Tuning a minibinder against a microsporidian glutaredoxin domain-containing protein

The target is a glutaredoxin domain-containing protein from Microsporidia, possibly just one domain of it: MDHSPHELSAEEKRNEDELNNIFFKLQNYTNIIAYEKDEKEIDLLLKYIDDDEYIIVNLSISPILRDRFVKTYAVKKLPILISYSTNIYNDEKLSACLEERKVNEDSFIDHKIDRMVGEKKVMIFIKGSPDKPECKFTKELISQFDELQLKNGKDYSYFNIKMDNKVRNRLKKRNNWPTFPQIYIDRLFVGGLDTFKKMKEKKIVQKMLFPGDKEEID

The starting design is a 68-residue minibinder: MEEIALRKAKILERLLKRLENGKDPDDKLIEEIIKALKEFAREGDISPEEARKFFQEFLKYILGEDEE

Here is the predicted structure of the unmutated complex.
Amino acid sequence: MDHSPHELSAEEKRNEDELNNIFFKLQNYTNIIAYEKDEKEIDLLLKYIDDDEYIIVNLSISPILRDRFVKTYAVKKLPILISYSTNIYNDEKLSACLEERKVNEDSFIDHKIDRMVGEKKVMIFIKGSPDKPECKFTKELISQFDELQLKNGKDYSYFNIKMDNKVRNRLKKRNNWPTFPQIYIDRLFVGGLDTFKKMKEKKIVQKMLFPGDKEEID
Amino acid sequence: MEEIALRKAKILERLLKRLENGKDPDDKLIEEIIKALKEFAREGDISPEEARKFFQEFLKYILGEDEE
């Protein structure tokens, strides 16, 4: 009698797929807070967190999740903060980490913005989405992008600044630019809609988007 | 290295001065400036903040003064 050690039951296989999906999602968050249910202070500490940059993981819900989490991040204690998938705060109390983040908040927000502007050749910060613009300037910008045959998810990424006031306010200060949309090409801040249209009229934006291209209509 | 960054910043300053002194924008000069900004920022030879400052100065000359 020889059973294959690699075969999983349907439940075990489903749990592995769920775990893979969970850890895939975790890699996209700037800040992970992990805890076990028996931590007295977690409810108080969660009051320091009122934005969507954190994902909160309760490791007591699944021993399999806990074991994989601990191994993946080389966790030595709980509760713990993990930032940018690589900063594992094994040597600091969570409350101290959260206070330090508050003092350095602009730096963390800048890191998030820098990651976003590097995703695609073009990044736009807009009110709404390309499919559902929430102001006329965003709607006009998307029309301009359509004329240049730029595709959402391929040629450009977007961020709806109504989803995160900290990002919204930081962009205004960082770029010294009080309005939206705000546009980046090749990690360079271009400006807003009016600047983009002027660059398009002078063929400058085309030189940035399509280097070495001739004046092709198609 | 700061020596590399100083040399690359000097190249950009020279290109922008040529743009400022020209009467009509030269497409070759414009493309050279765009290429230099992208290359220097991508390679880390100048900081993102420096690249932004040079790019905004470039836009100022090419589009006219303040765009607001």
């Amino acid at each position: 009698m020889d059973h294959s050690p690699h075969e999983l039951s349907a439940e075990e296989k489903r749990n592995e797929d769920e775990l893979n999906n969970i850890f895939f999602k975790l890699q996209n968050y700037t800040n992970i807070i992990a805890y076990e249910k028996d931590e007295k202070e977690i409810d108080l500490l969660l009051k320091y967190i009122d934005d969507d940059e954190y994902i909160i993981v309760n490791l007591s819900i699944s021993p399999i999740l806990r074991d994989r989490f601990v191994k993946t991040y080389a966790v030595k204690k709980l509760p713990i903060l993990i930032s940018y998938s690589t900063n594992i705060y094994n040597d600091e109390k969570l409350s101290a980490c959260l206070e330090e983040r508050k003092v350095n908040e602009d730096s963390f927000i800048d890191h998030k913005i820098d990651r976003m502007v590097g995703e695609k050749k073009v990044m736009i910060f807009i009110k709404g989405s390309p499919d559902k613009p929430e102001c006329k300037f965003t709607k006009e910008l998307i029309s301009q992008f359509d004329e240049l045959q730029l595709k959402n998810g391929k040629d450009y990424s977007y961020f709806n600044i109504k989803m995160d006031n900290k990002v919204r306010n930081r962009l205004k200060k960082r770029n010294n630019w009080p309005t939206f949309p705000q546009i980046y090409i090749d990690r360079l801040f271009v400006g807003g809609l009016d600047t983009f249209k002027k660059m398009k009229e002078k063929k400058i934006v085309q030189k940035m988007l399509f280097p070495g291209d001739k004046e092709e209509i198609d | 290295m700061e020596e590399i960054a100083l040399r690359k910043a000097k190249i950009l300053e020279r290109l922008l001065k040529r743009l400022e002194n020209g009467k009509d924008p030269d497409d070759k000069l414009i493309e050279e400036i765009i290429k230099a900004l992208k290359e220097f920022a991508r390679e880390g030879d100048i900081s993102p903040e420096e690249a932004r400052k040079f790019f905004q100065e470039f836009l100022k000359y090419i589009l006219g003064e303040d765009e607001e």

The site combines nonpolar side chains from a target strand (Leu188, Val190) and from helices (Met199, Ile204, Met208) with charged residues such as Asp186, Lys198, Lys202 and Lys207. The binder's third helix lays Phe55, Phe58, Leu59, Ile62 and Leu63 across this surface. From its second helix, Asp27 and Glu31 form salt bridges with target Lys207, and Lys38 forms one with target Asp186. Every residue mentioned with a number above 68 belongs to the target, and the rest belong to the binder.

All the structures are modeled, and each verdict on binding is a prediction drawn from the modeled interface, with nothing measured. Each candidate is made from the parent, meaning the best design so far, and is compared with it.

1. F58L is predicted to bind worse, so the starting design remains the parent. The ring of Phe58, on the third helix, rests against target Ile204, whereas leucine finds no lasting contact. Binder Leu63 also lets go of target Met199, although Ile62 picks up Lys202. Leucine is still hydrophobic, so the likely problem is that it lacks the ring's reach and breadth.

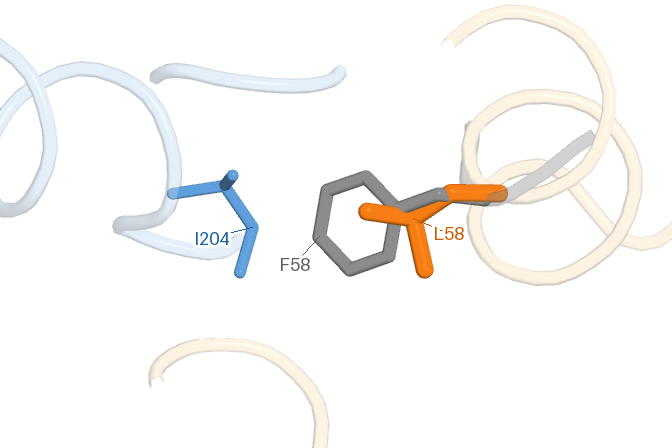
F58L beside target Ile204, with the old side chain in gray, the new one in orange and the target in blue. In every panel, a dashed line is a polar contact in that particular model; the text goes by what most predictions agree on, which may be fewer bonds.

2. With I62V, predicted binding is improved, and this candidate becomes the parent. Ile62, a turn further along the same helix, touches target Ile204, while the valine in this model only grazes Lys202. The contacts don't explain the gain, though a smaller side chain may let the helix settle more comfortably.

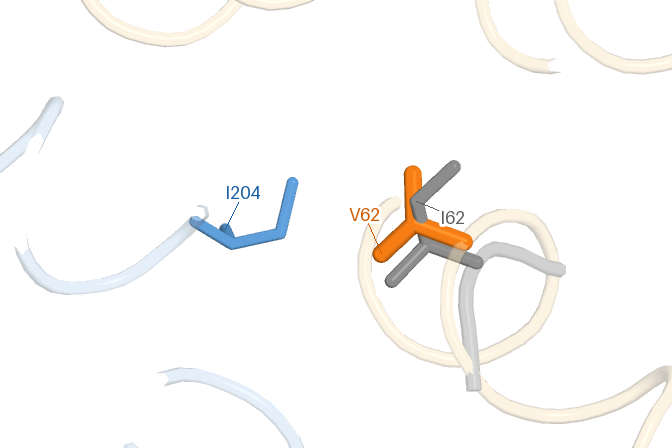
I62V shown with target Ile204.

3. E32Q leaves predicted binding essentially unchanged and is not kept. Position 32 is on the second helix, and neither glutamate nor glutamine holds a contact with the target there. The lost negative charge has no partner across the interface, which probably explains the indifference.

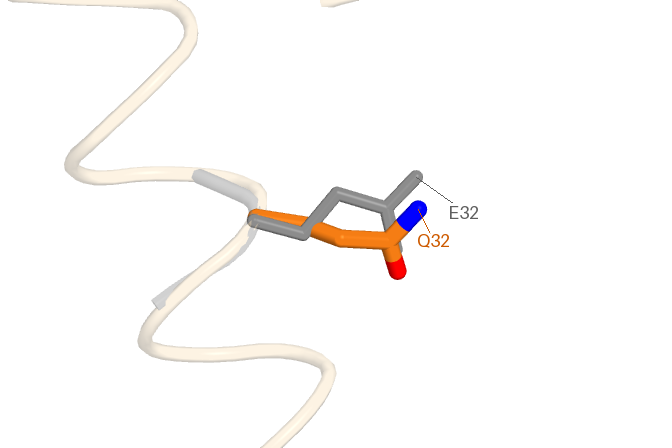
E32Q, with no target residue near enough to be drawn.

4. E31N + F55M + L59I is more likely to bind, by the model, and takes over as parent. Asn31 gives up the glutamate's salt bridge with target Lys207 and only brushes that residue and Glu215. Met55 keeps the phenylalanine's contacts with Leu188 and Met208 but loses Phe189 and Val190. Ile59 retains Val190 and Met199 and adds Thr195. Elsewhere, binder Ile34, Arg52 and Leu63 gain contacts with target Lys207, Asn175 and Lys202, respectively. A flexible methionine beside a branched isoleucine may seat the helix better, but no single swap can take the credit.

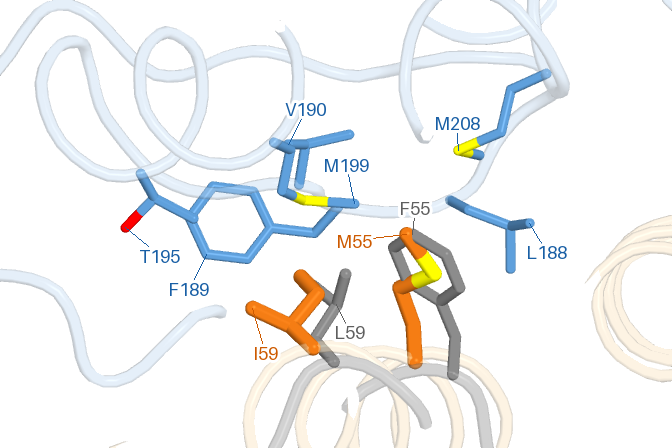
F55M + L59I among target Leu188, Phe189, Val190, Thr195, Met199 and Met208.

5. For K38L + Q56R + F58Y, predicted binding is sharply reduced, and the parent stands. Leu38 still lies against target Asp186 and Met208, but cannot make the lysine's salt bridge with the former or its hydrogen bond to the latter's backbone. Arg56 keeps a hydrogen bond to the Phe189 backbone and adds one to that of Val190, while Tyr58 stays on Ile204. Further off, binder Asp27 and Ile34 lose their interactions with target Lys207, and Arg52 leaves Asn175. The extra hydrogen bonding evidently doesn't offset the cost, whose source is unclear.

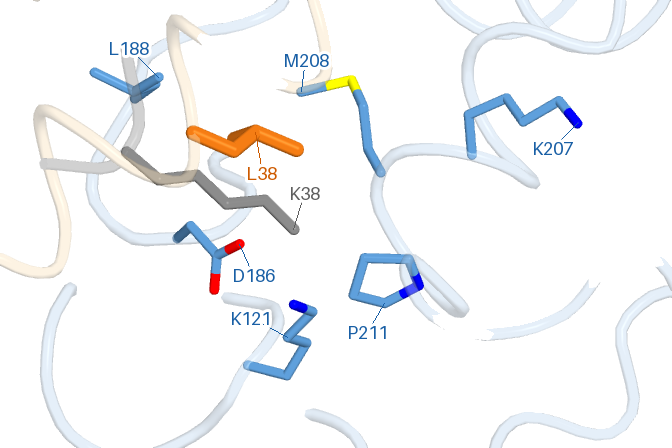
K38L with target Lys121, Asp186, Leu188, Lys207, Met208 and Pro211.

6. K38E is predicted to bind about as well as the parent, which stays. This is surprising, because the charge reversal loses the Asp186 salt bridge and the Met208 interactions, and puts an acid next to that target aspartate. However, it also removes a positive charge from beside target Lys121, and binder Ile30 gains contact with Lys207. These effects may cancel. The result suggests that losing the lysine is not enough to explain candidate 5.

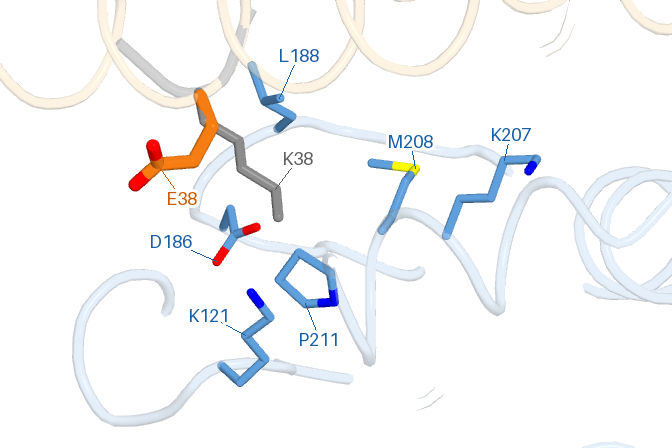
K38E near target Lys121, Asp186 and Met208.

7. The model makes P48N + R52Q + M55E far less likely to bind, and it is dropped. It yields no reliable pose, so only the parent's contacts can be read. There, Pro48 skims target Asp114 and Arg174, Arg52 hydrogen-bonds to the Arg174 backbone and lies along Asn175 and Phe189, and Met55 covers Leu188 and Met208. Forcing a carboxylate against those last nonpolar residues is a plausible culprit, although the shorter side chain at 52 could also matter.

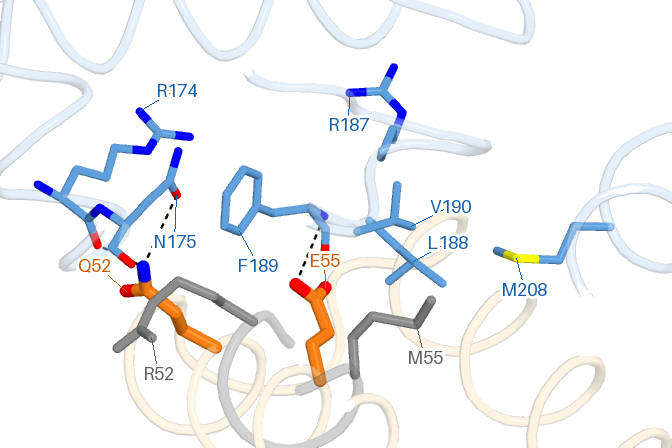
M55E + R52Q with target Arg174, Asn175, Leu188, Phe189 and Met208.

8. I11K + P48R + A51V is predicted to bind better and becomes the new parent. Where Pro48 hardly reached the target, Arg48 forms salt bridges with Asp110 and Asp114 and lies against Arg174, despite their like charges. Position 11, on the first helix, has no steady contact before or after, and Val51 grazes target Leu188 as the alanine did. Binder Met55 gains Val190 and Ile30 gains Lys207, while Gln56 loses its hydrogen bond to the Phe189 backbone. An arginine reaching the acidic patch is the most appealing explanation, but it is never tested alone.

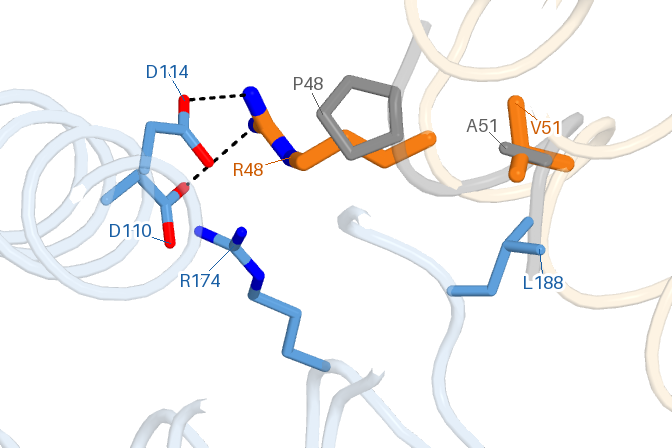
P48R + A51V with target Asp110, Asp114, Arg174 and Leu188.

9. Predicted binding is greatly reduced by N31A + M55I + L63M, so the parent is retained. Ala31 loses the asparagine's faint touch on target Lys207. Ile55 holds only Leu188, where methionine also spans Val190 and Met208. Met63 keeps Lys198, adding a backbone hydrogen bond to it, but trades Met199 and Lys202 for Thr195. Binder Leu37 also comes off target Leu188, and Lys38 off Met208. Thinner coverage of the nonpolar surface probably accounts for the drop, though the swaps can't be separated.

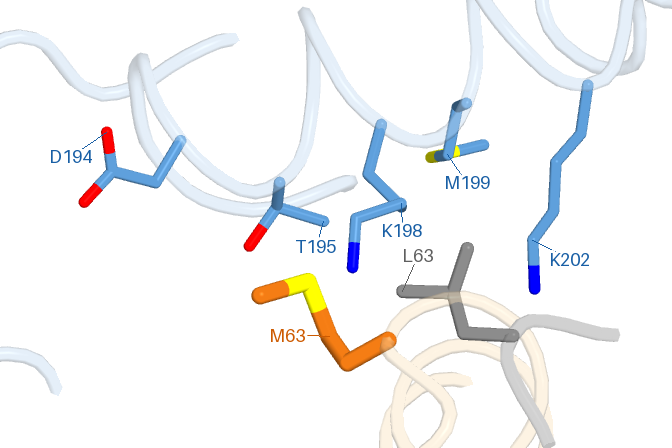
L63M with target Asp194, Thr195, Lys198, Met199 and Lys202.

10. E32Q + G44P + D66P makes no real difference to predicted binding and is not carried forward. None of these positions has a lasting target contact in either design. Position 32 behaves as it did in candidate 3, and both prolines fall in loops, where their restricted backbone appears to be tolerated.

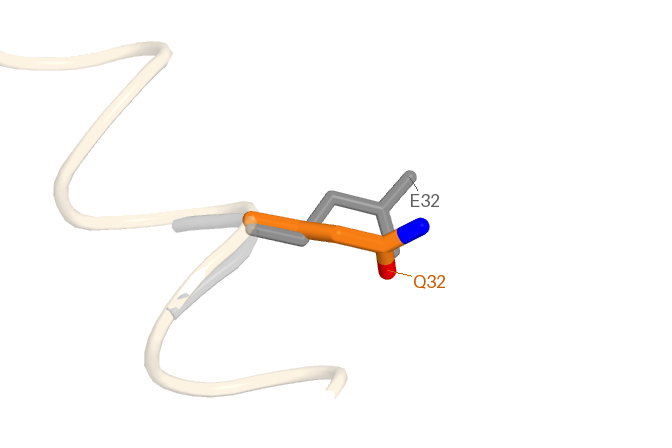
The E32Q swap, which has no target residue close enough to show.

11. With E68Q, the candidate is about as likely to bind as before, by the model, and the parent stays. The binder's last residue goes from no steady contact to a glancing one with target Trp177. So light a touch from a chain end would be expected to add little.

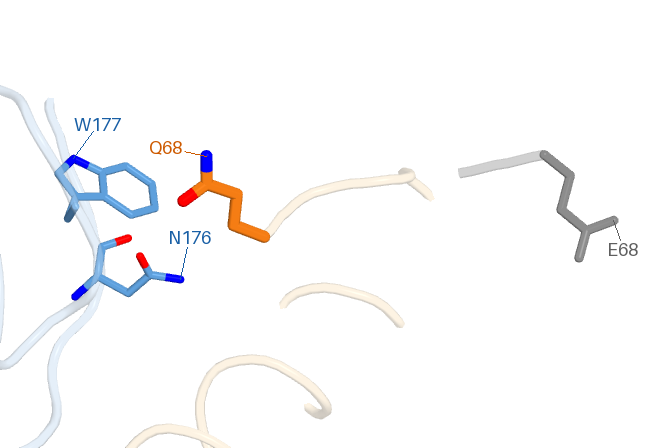
E68Q near target Asn176 and Trp177, with the old binder laid onto the new pose.

12. R48I + M55F + F58Q is predicted to bind much worse and is set aside. The model cannot place it with confidence. Isoleucine cannot make the salt bridges of Arg48 with target Asp110 and Asp114, and polar glutamine replaces the ring that covers Ile204. Phe55 replaces the methionine on Leu188, Val190 and Met208, but it docks in the starting design, so the other swaps are the more natural suspects.

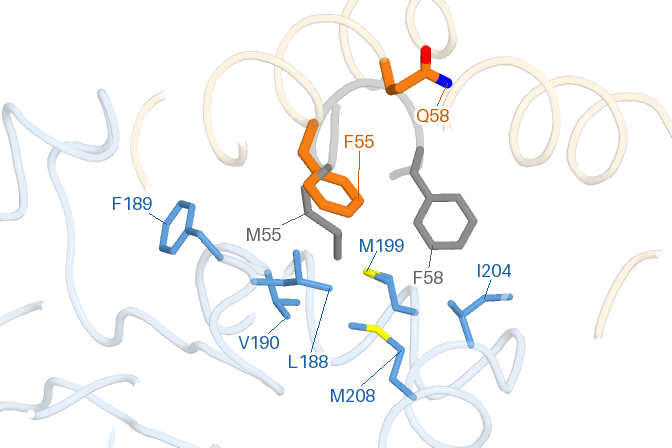
M55F + F58Q laid onto the earlier design's pose, with target Leu188, Val190, Met199, Ile204 and Met208.

13. V62H is less likely to bind, by the model, and valine is kept. In the current parent, Val62 rests on target Ile204. Histidine touches both Ile204 and Met199, but binder Leu63 loses Lys202 and Glu65 loses its salt bridge with Lys198. The larger, more polar ring may nudge the end of the helix out of place. Together with candidate 2, this suggests that a small nonpolar residue fits best here.

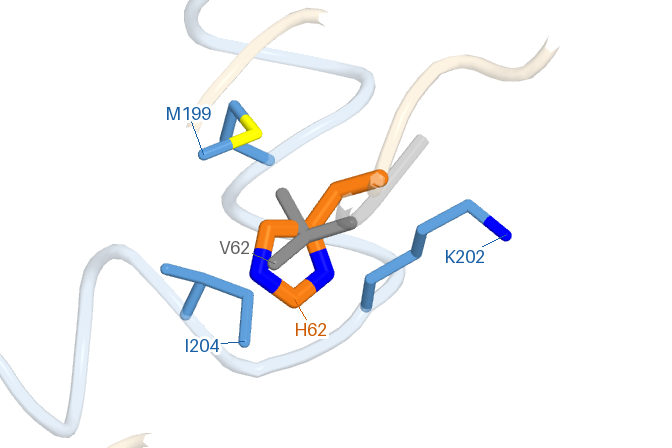
V62H beside target Met199, Lys202 and Ile204.

14. After I34L, predicted binding is effectively unchanged, so the swap is not adopted. Ile34, on the second helix, contacts target Lys207 and Met208, and leucine keeps only Met208. Binder Ala41 gains target Arg187, while Lys38 loses its Asp186 salt bridge and its hold on Met208. As in candidate 6, the lysine's interactions look dispensable.

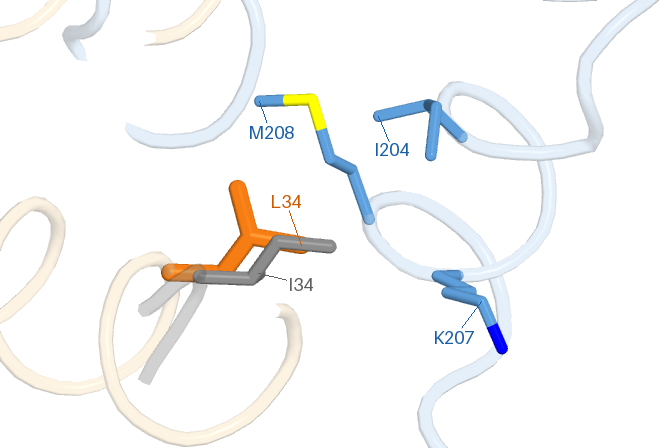
I34L with target Ile204, Lys207 and Met208.

15. I30M + L37F + E65Q is far less likely to bind, by the model, and the parent stands. Met30 keeps target Ile204 but loses Lys207, and Phe37 sits on Leu188 as the leucine did. Neutral Gln65, in the binder's tail, gives up the Lys198 salt bridge and only brushes Lys202. That lost pairing or crowding by the bulkier ring could contribute, but these modest contact changes don't clearly explain so large a fall.

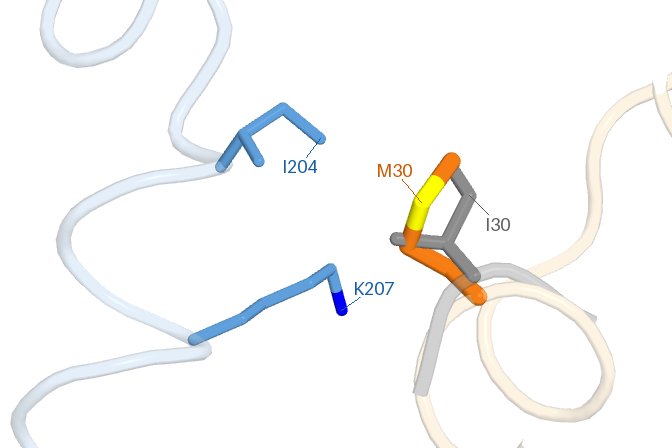
I30M next to target Ile204 and Lys207.

16. R48E + M55V + F58D is predicted to bind far worse and is not kept. No dependable pose emerges. Judging from the parent, Glu48 would face the like charges of target Asp110 and Asp114, Val55 would be too short to span Leu188, Val190 and Met208, and Asp58 would put a charge against Ile204. Any of these could be costly.

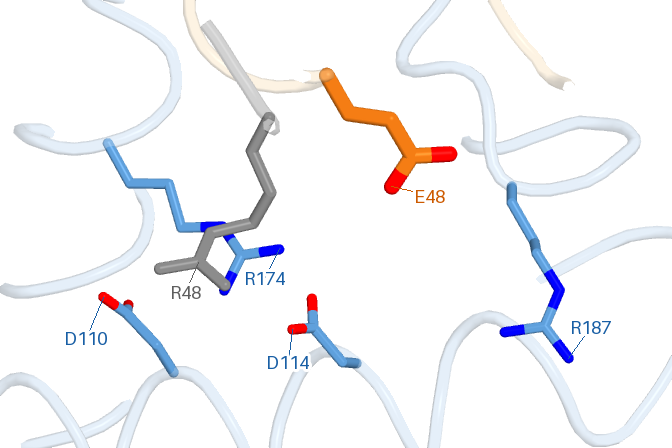
R48E with target Asp110, Asp114, Arg174 and Arg187.

The best design overall is candidate 8, which carries I11K + E31N + P48R + A51V + F55M + L59I + I62V. It has a confidently modeled interface and is predicted to bind far better than the start.

Its sequence is: MEEIALRKAKKLERLLKRLENGKDPDDKLINEIIKALKEFAREGDISREEVRKFMQEFIKYVLGEDEE

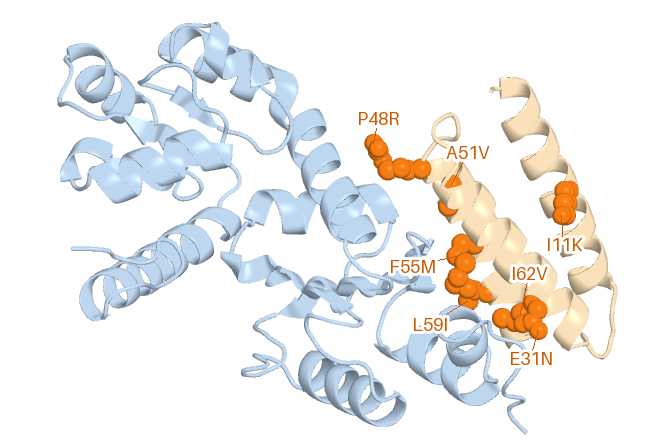
The final complex, with the target in pale blue, the binder in pale orange and the side chains that differ from the start as orange spheres.

For this target, the predictions favor a nonpolar face on the binder's third helix. That means flexible Met55 over target Leu188, Val190 and Met208, aromatic Phe58 and small Val62 on Ile204, Ile59 on Val190, Thr195 and Met199, and Leu63 along Lys198, Met199 and Lys202. From the second helix, Ile30, Ile34 and Leu37 extend the cover, with leucine also tolerated at 34. Around the edge, the favored design matches charges: Arg48 with target Asp110 and Asp114, Asp27 with Lys207, and Glu65 with Lys198. The choices at 58 and 62 rest on single swaps, while Arg48, Met55 and Ile59 are supported only in combination.

The predictions argue against leucine at 58 and histidine at 62. Less directly, they disfavor acidic or short branched residues at 55, polar or charged ones at 58, and giving up the arginine at 48. The charge at 38 appears negotiable, and the swaps tried at 32, 44, 66 and 68 offer no predicted gain.